User: The target is the molybdopterin synthase sulfur carrier subunit from Nitrososphaerota.

Target sequence: MARVKLIMTSTLAMYLNSERELHLEASSVRELLSQLSERFGDAFRQRVLDENGKPKSFVVLYVNGKNIHFAEGLDTKLNDGDEVLILPAIGGGILKSQ

Starting minibinder sequence: SEKARRRLEELLEPLVRDYRRAARRALARMRRSGASEEKIDYVSLLLKFGALSFIQMYAPQMIKLLERGASEEEVRREFNRRADEKFDAIVN

Here is the predicted structure of the unmutated complex.
Amino acid sequence: MARVKLIMTSTLAMYLNSERELHLEASSVRELLSQLSERFGDAFRQRVLDENGKPKSFVVLYVNGKNIHFAEGLDTKLNDGDEVLILPAIGGGILKSQ
Amino acid sequence: SEKARRRLEELLEPLVRDYRRAARRALARMRRSGASEEKIDYVSLLLKFGALSFIQMYAPQMIKLLERGASEEEVRREFNRRADEKFDAIVN
Repeated sequence: MARVKLIMTSTLAMYLNSERELHLEASSVRELLSQLSERFGDAFRQRVLDENGKPKSFVVLYVNGKNIHFAEGLDTKLNDGDEVLILPAIGGGILKSQ
Repeated sequence: SEKARRRLEELLEPLVRDYRRAARRALARMRRSGASEEKIDYVSLLLKFGALSFIQMYAPQMIKLLERGASEEEVRREFNRRADEKFDAIVN
């Protein structure tokens, strides 16, 4: 298990009634999302995950500034001191993304 | 080619600076125009975390330019254009 810092947008943190930065222990992005789903329940799932339990297409996940799409996706390993950012795309349209 | 990849790697520091400058310009525009706190927060997070991912997204195109003989200045000009487009879309 690695100690990581999770960073959220202020909007997501407010929706979850959470601090913007959390310290968690997880060995992979998949495990981290599972822990967040357990901790925050439907509020997290509805905002971040699709009906299959995967991140919604407009939610980007970064590990130390690298989009996990360019790594191992949900199987991206986490190391001690890693910073993980959950970044939902903003805008009025569904198709705005990074 | 391996030569073009090495040349791109030598540009990483300047490209990170270019991306961050574009993000800072977008933040300044948003503060002047009274953009929402949500947009300001979003671009602020991109300023801190987004440069490497953005460079990686466009790396194949920059490598192609280098392979076709483009100068480093031409590659940076193209990169800056794309970064400005990204931030313009967010600001507007």

Reply: All structures and binding effects here are predictions rather than measurements, and they may be mistaken.

User: Tell me plainly whether p.Leu52Glu helps or harms the binder's binding.

Reply: It is predicted to help. Leu52, on the binder's second helix, only grazes target Gly65, while Glu52 lightly touches both Gly65 and Lys66. A negative charge may suit the nearby lysine, although no salt bridge appears. This variant becomes the working design.

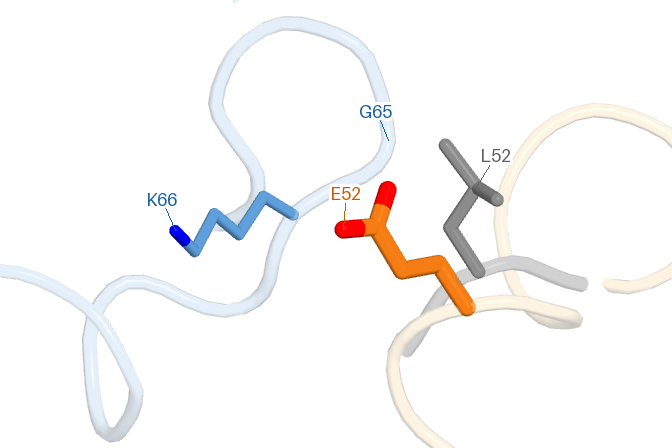
The p.Leu52Glu site beside target Gly65 and Lys66, with the old side chain gray, the new one orange and target residues blue. Here and below, any dashes link polar atoms that lie close in one sampled model; only those that persist from model to model count as bonds in the text.

User: Could p.Asp41Arg/p.Phe49Tyr weaken the interaction with the target?

Reply: Yes, it likely weakens it greatly. On the second helix, binder Asp41 hydrogen-bonds to the backbone of target Ser10 and forms a salt bridge with Arg20, while binder Phe49 rests against target Ile7, Gly65 and Leu85. The variant has no reliable placement on the target. Reversing the charge beside Arg20 is a plausible cause, but this pair cannot separate the two effects. Neither substitution is kept.

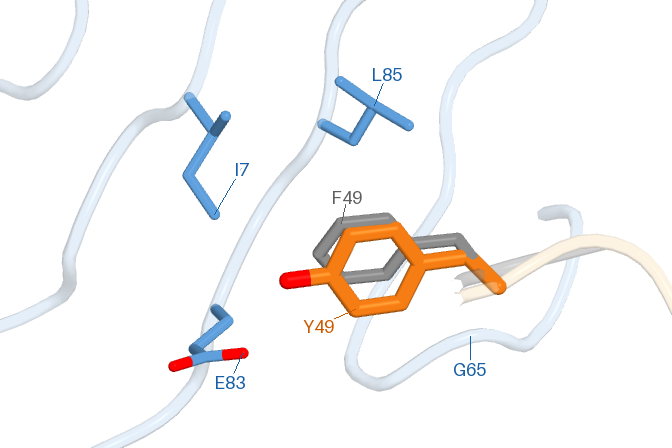
The p.Phe49Tyr substitution, laid onto the earlier pose, with target Ile7, Gly65, Glu83 and Leu85.

User: What is the expected binding outcome of p.Tyr42Gly/p.Lys86Tyr?

Reply: Probably much diminished binding. Binder Tyr42, on the second helix, lies against target Leu87, Ala89 and Ile90, whereas Lys86, on the third, just brushes target Gln98. The variant's bound position is uncertain. Glycine removes the ring covering that hydrophobic patch and tends to loosen helices, which could explain the loss, though p.Lys86Tyr may contribute. The working design stands.

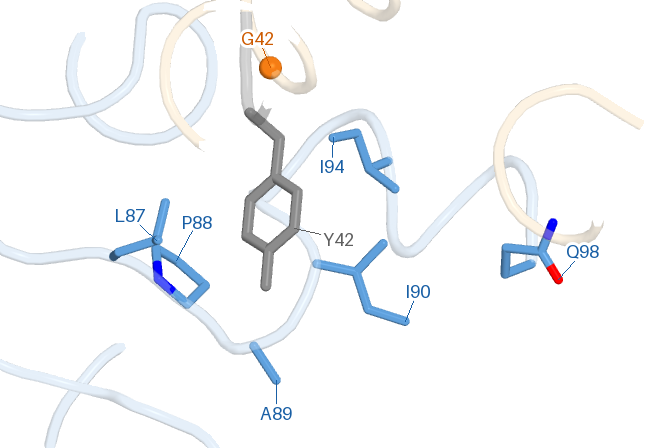
The p.Tyr42Gly site with target Leu87, Pro88, Ala89, Ile90, Ile94 and Gln98.

User: Predict the direction in which p.Ala70Val/p.Asn92Gln shifts affinity for the target.

Reply: Neither direction; affinity is likely about unchanged. Binder position 70 sits in a loop and position 92 ends the chain. Neither makes lasting contact with the target before or after, so these modest changes presumably have little to act on. They are not carried forward.

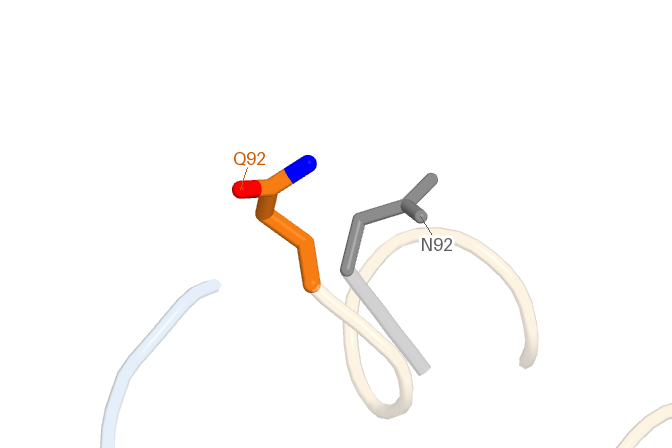
The p.Asn92Gln site, with no target residue close enough to draw.

User: Does p.Asp41Arg alone help or harm binding?

Reply: It is predicted to harm it badly, and no dependable complex emerges. Binder Asp41 offers a short, negatively charged side chain to the target's Ser10 backbone and Arg20. Arginine is long and positive, so it cannot make that salt bridge and probably repels Arg20. This substitution is enough by itself to produce a large predicted loss, and Asp41 stays.

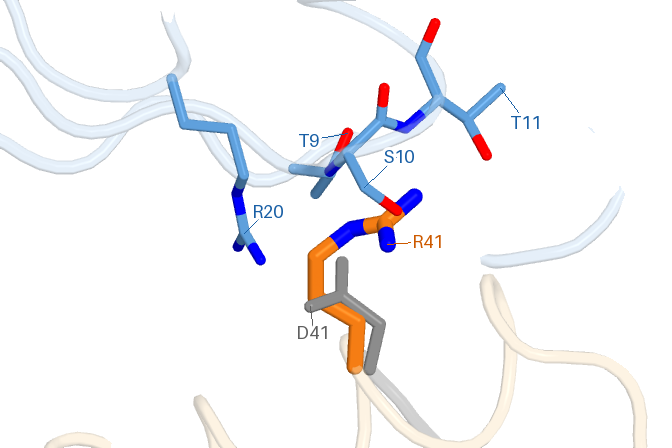
The p.Asp41Arg substitution, laid onto the earlier pose, with target Thr9, Ser10, Thr11 and Arg20.

User: Could p.Lys39Ile/p.Ser53Leu weaken the interaction?

Reply: Yes, the predicted weakening is large. Both positions are on the binder's second helix, where Lys39 leans on target Ile90 and Ser53 hydrogen-bonds to target Asn67. The variant cannot be placed with confidence. Leucine lacks serine's hydroxyl and may crowd that polar spot, while isoleucine may fit Ile90 less well than lysine's flexible stem. Either could be responsible, and both are dropped.

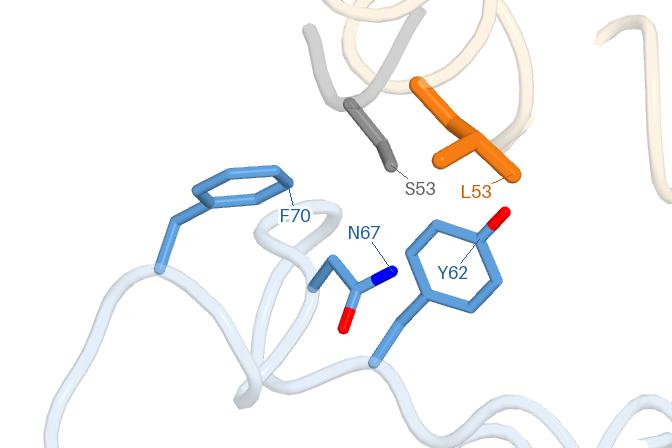
The p.Ser53Leu site with target Tyr62, Asn67 and Phe70.

User: What binding outcome should I expect from p.Phe49Tyr/p.Phe54Tyr?

Reply: Probably improved binding. Binder Tyr49 keeps the phenylalanine's packing against target Ile7, Gly65 and Leu85, and its hydroxyl adds a hydrogen bond to target Glu83. Position 54, on the same helix, has no persistent target contact with either ring. The new bond is the likelier explanation, though the pair does not isolate it. Tyr49's presence here also suggests that Arg41 drove their earlier joint loss. Both tyrosines join the working design.

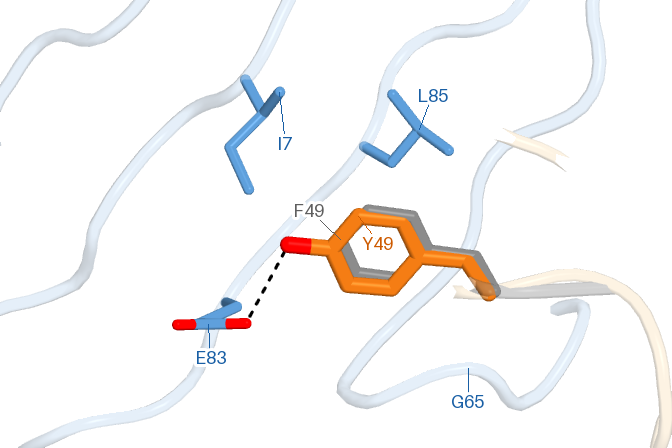
The p.Phe49Tyr site with target Ile7, Gly65, Glu83 and Leu85.

User: Which way does p.Asp41Arg/p.Lys86Tyr shift affinity?

Reply: Downward; affinity likely drops sharply. The variant gives up binder Asp41, the partner of target Ser10 and Arg20, and finds no trustworthy bound arrangement. Binder Lys86 has no regular target contact in the working design. Since Arg41 alone has already caused a large predicted loss, this says little about Tyr86. Neither is adopted.

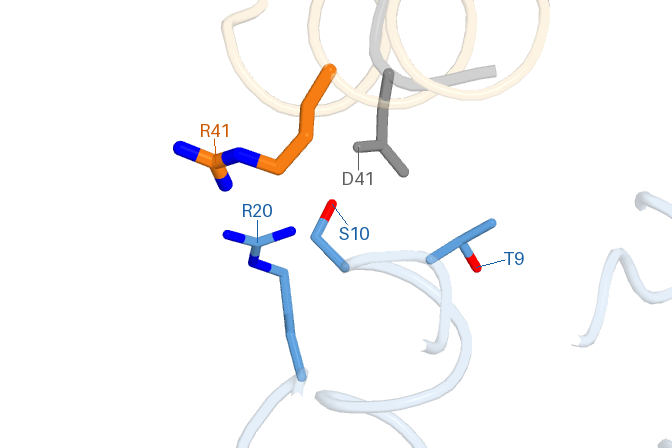
The p.Asp41Arg site with target Thr9, Ser10 and Arg20.

User: Tell me plainly whether p.Asp41Arg by itself helps or harms this working design.

Reply: It harms it severely in the prediction, again leaving the binder's position unresolved. Tyr49 and Tyr54 apparently cannot make up for removing the aspartate that holds the target's Ser10 backbone and Arg20. The working design keeps Asp41.

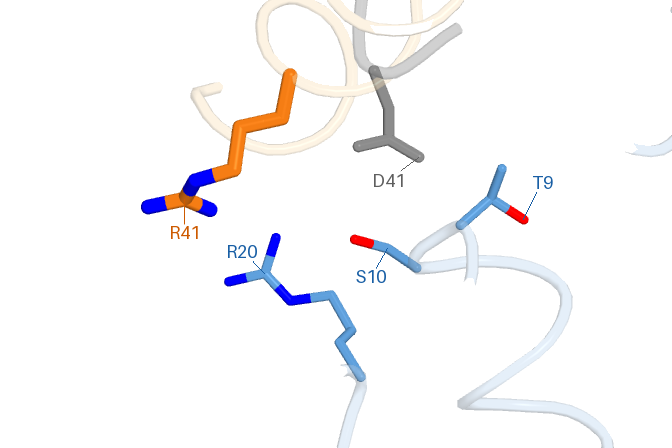
Target Thr9, Ser10 and Arg20 around the p.Asp41Arg substitution.

User: Could p.Val16Ser/p.Ile55Val weaken the interaction?

Reply: Unlikely; it is predicted to strengthen it. Binder position 16 is on the first helix and 55 on the second, and neither engages the target steadily before or after, so their contacts do not explain the gain. Smaller side chains might alter how the helices settle together, but that is conjecture. Both substitutions enter the working design.

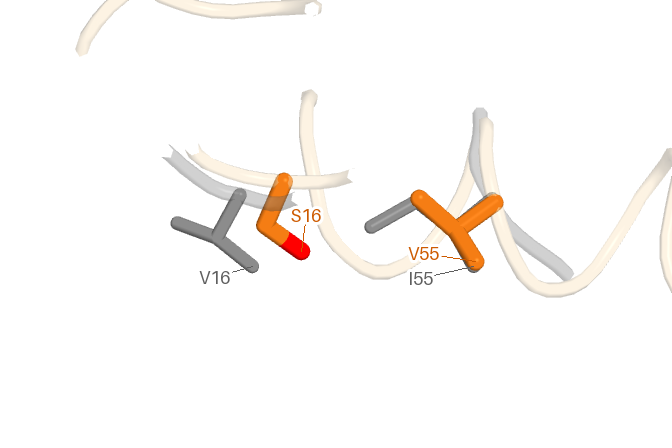
The p.Val16Ser/p.Ile55Val sites, with no target residue near enough to draw.

User: What is the expected outcome of p.Asp41Arg/p.Lys86Tyr on this background?

Reply: Probably much weaker binding. Binder Asp41 now hydrogen-bonds to both the backbone and side chain of target Ser10, besides pairing with Arg20. Arg41 instead bonds to the backbone of target Met8 and lies against Arg20, positive beside positive. Binder Lys86 bonds to the backbone of target Ser97, whereas Tyr86 bonds to that of Gly93 and touches Gly93 and Ile94.

The binder also shifts. Its Glu38, Tyr42 and Ser53 gain contacts with target Thr11, Thr9 and Tyr62, respectively, while its Lys39, Leu45 and Ser53 lose those with Ile90, Leu87 and Gly65. The new contacts seem not to offset the lost ones and the repulsion, and the variant is set aside.

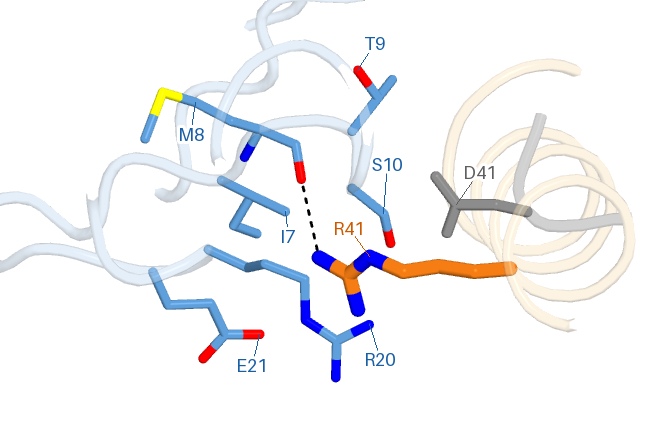
The p.Asp41Arg site with target Ile7, Met8, Thr9, Ser10, Arg20 and Glu21.

User: Predict the direction of the affinity change with only p.Asp41Arg.

Reply: Downward, and likely by a lot. Binder Arg41 bonds to the target's Met8 backbone and presses against Ser10 and Arg20, but the Ser10 hydrogen bonds vanish and like charges replace the salt bridge. Binder Lys39 also leaves target Ile90, and binder Ser53 trades its bonds to the Gly65 and Asn67 backbones for one to the Asn67 side chain. The disturbance thus appears to spread along the helix. Asp41 remains.

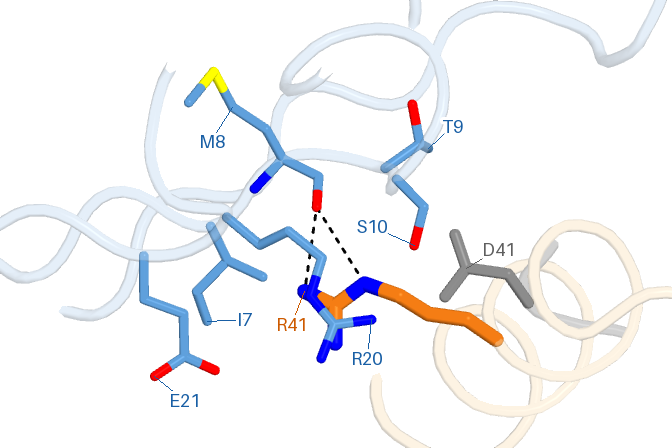
Target Ile7, Met8, Thr9, Ser10, Arg20 and Glu21 around p.Asp41Arg.

User: Does p.Asp41Arg/p.Lys48Arg help or harm?

Reply: It is expected to do great harm, with no convincing placement on the target. Binder Lys48, on the second helix, has no stable target contact, and arginine preserves its charge. Losing Asp41's bonds to target Ser10 and Arg20 is probably explanation enough. Neither substitution is retained.

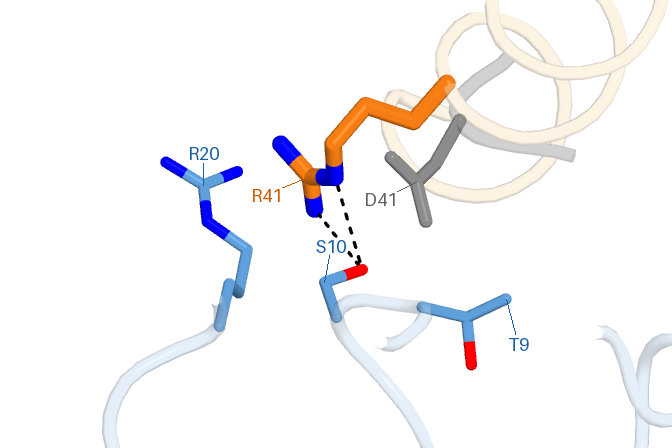
The p.Asp41Arg position beside target Thr9, Ser10 and Arg20.

User: Could p.Leu45Ser weaken the interaction?

Reply: Yes, it likely weakens it drastically. Binder Leu45, one helical turn from Asp41, nestles against target Thr9, Leu85 and Leu87. With serine, the binding geometry becomes uncertain. A small polar side chain presumably leaves this largely hydrophobic surface uncovered, so the working design keeps leucine.

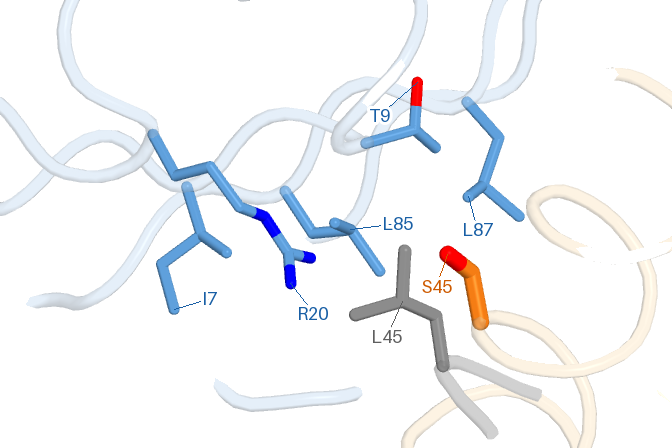
The p.Leu45Ser site with target Ile7, Thr9, Arg20, Leu85 and Leu87.

User: What is the expected binding outcome of p.Asp41Arg/p.Lys64Asp?

Reply: Probably greatly diminished binding. Binder position 64, on the second helix, makes no sustained target contact with either charge. Arg41 again exchanges the bonds to target Ser10 and Arg20 for a Met8 backbone bond and a like charge nearby. Binder Glu37 steps in to bond with Ser10 and Arg20, and Glu38 reaches target Thr11. However, binder Lys39 loses target Ile90, and Ser53 loses the Gly65 and Asn67 backbones. A neighboring acid apparently cannot stand in for Asp41 here, and the variant is not kept.

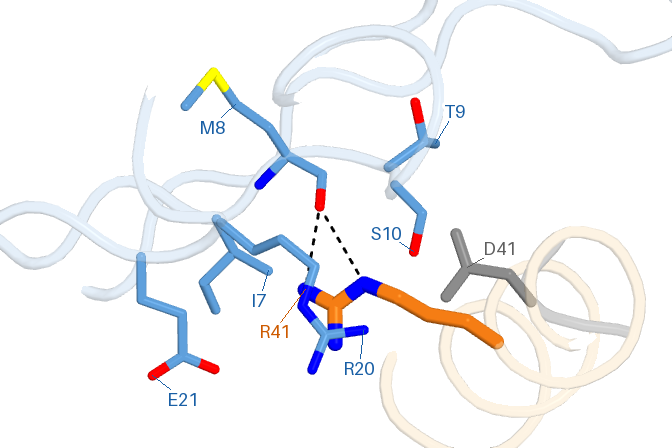
The p.Asp41Arg position beside target Ile7, Met8, Thr9, Ser10, Arg20 and Glu21.

User: In which direction does p.Leu46Ala shift affinity?

Reply: Downward; a steep drop is predicted. Binder Leu46, on the second helix, sits against target Leu87, as do its neighbors Tyr42 and Leu45. The alanine variant has no well-defined bound position. Alanine is nonpolar and suits helices, so the missing bulk is the likely problem. Leu46 stays.

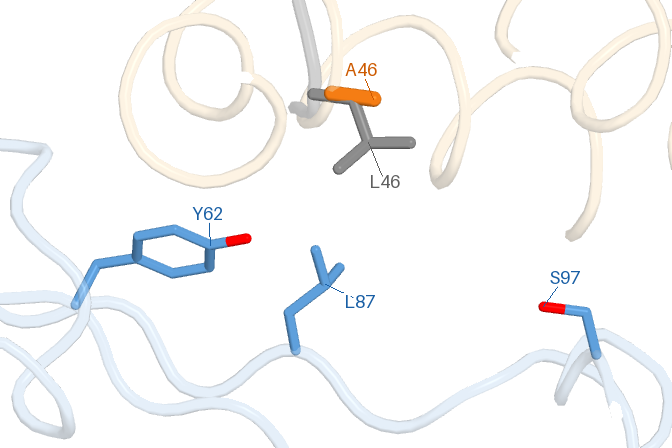
The p.Leu46Ala site with target Tyr62, Leu87 and Ser97.

User: Tell me plainly whether p.Arg21Glu/p.Asp41Arg helps or harms binding.

Reply: It is predicted to harm it greatly. Binder position 21, on the first helix, has no consistent target contact as either residue. Arg41 gives up the aspartate's bonds to target Ser10 and Arg20, bonding to the Met8 backbone and lying against the like-charged Arg20. Binder Glu38 gains target Thr11, and Ser53 gains Tyr62 and the Asn67 side chain, but Lys39's packing and Ser53's backbone bonds disappear. Preserving the binder's net charge does not rescue it, suggesting that local pairing matters more. The working design is unchanged.

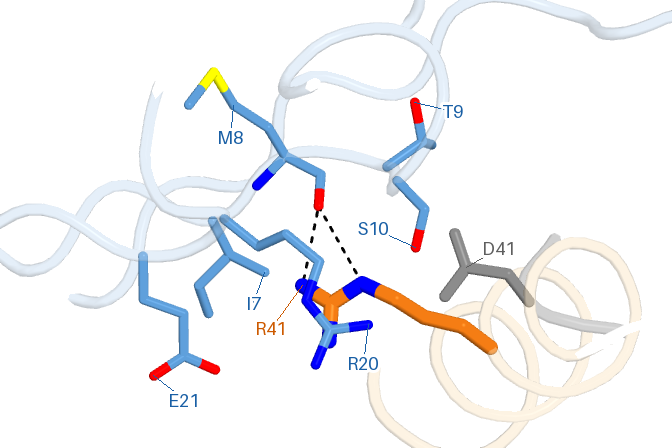
The p.Asp41Arg substitution with target Ile7, Met8, Thr9, Ser10, Arg20 and Glu21 drawn.

User: Which design comes out best overall?

Reply: The one carrying p.Val16Ser/p.Phe49Tyr/p.Leu52Glu/p.Phe54Tyr/p.Ile55Val. It is predicted to bind far better than the starting design, with a confidently modelled interface.

Final sequence: SEKARRRLEELLEPLSRDYRRAARRALARMRRSGASEEKIDYVSLLLKYGAESYVQMYAPQMIKLLERGASEEEVRREFNRRADEKFDAIVN

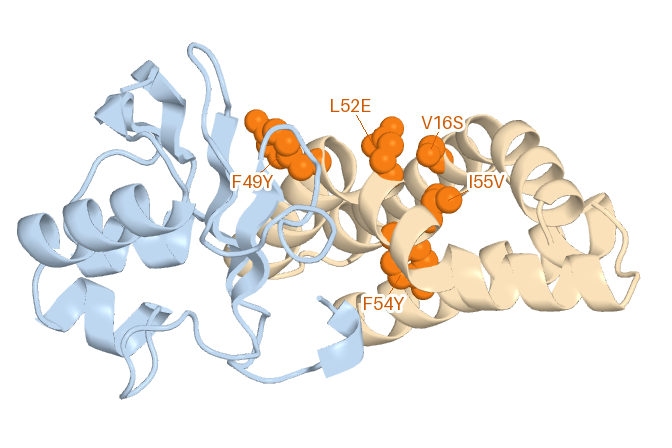
The whole final complex, with the target pale blue, the binder pale orange and side chains that differ from the start as orange spheres.

User: What does this target want from a binder?

Reply: The predictions favor an interface carried by the binder's second helix, with a hydrophobic center and polar flanks. Position 41 needs a side chain like aspartate, short and acidic, for target Ser10 and Arg20. Positions 45 and 46 need leucine-sized hydrophobic side chains around target Leu87. An aromatic ring at 42 covers target Leu87, Ala89 and Ile90, and in the final design this tyrosine also hydrogen-bonds to Ser97.

Tyrosine at binder position 49 combines packing with a bond to target Glu83, and glutamate is favored over leucine at 52, near target Lys66. A small polar serine at 53 meets the target's Gly65 and Asn67 backbones. Binder Lys39, Gln56 and Lys86 complete the edges at target Ile90, Phe70 and Ser97.

Above all, the predictions argue against arginine at binder position 41 and against shrinking Leu45 or Leu46. Glycine at 42 and leucine at 53 also look risky, although each appears only alongside another substitution.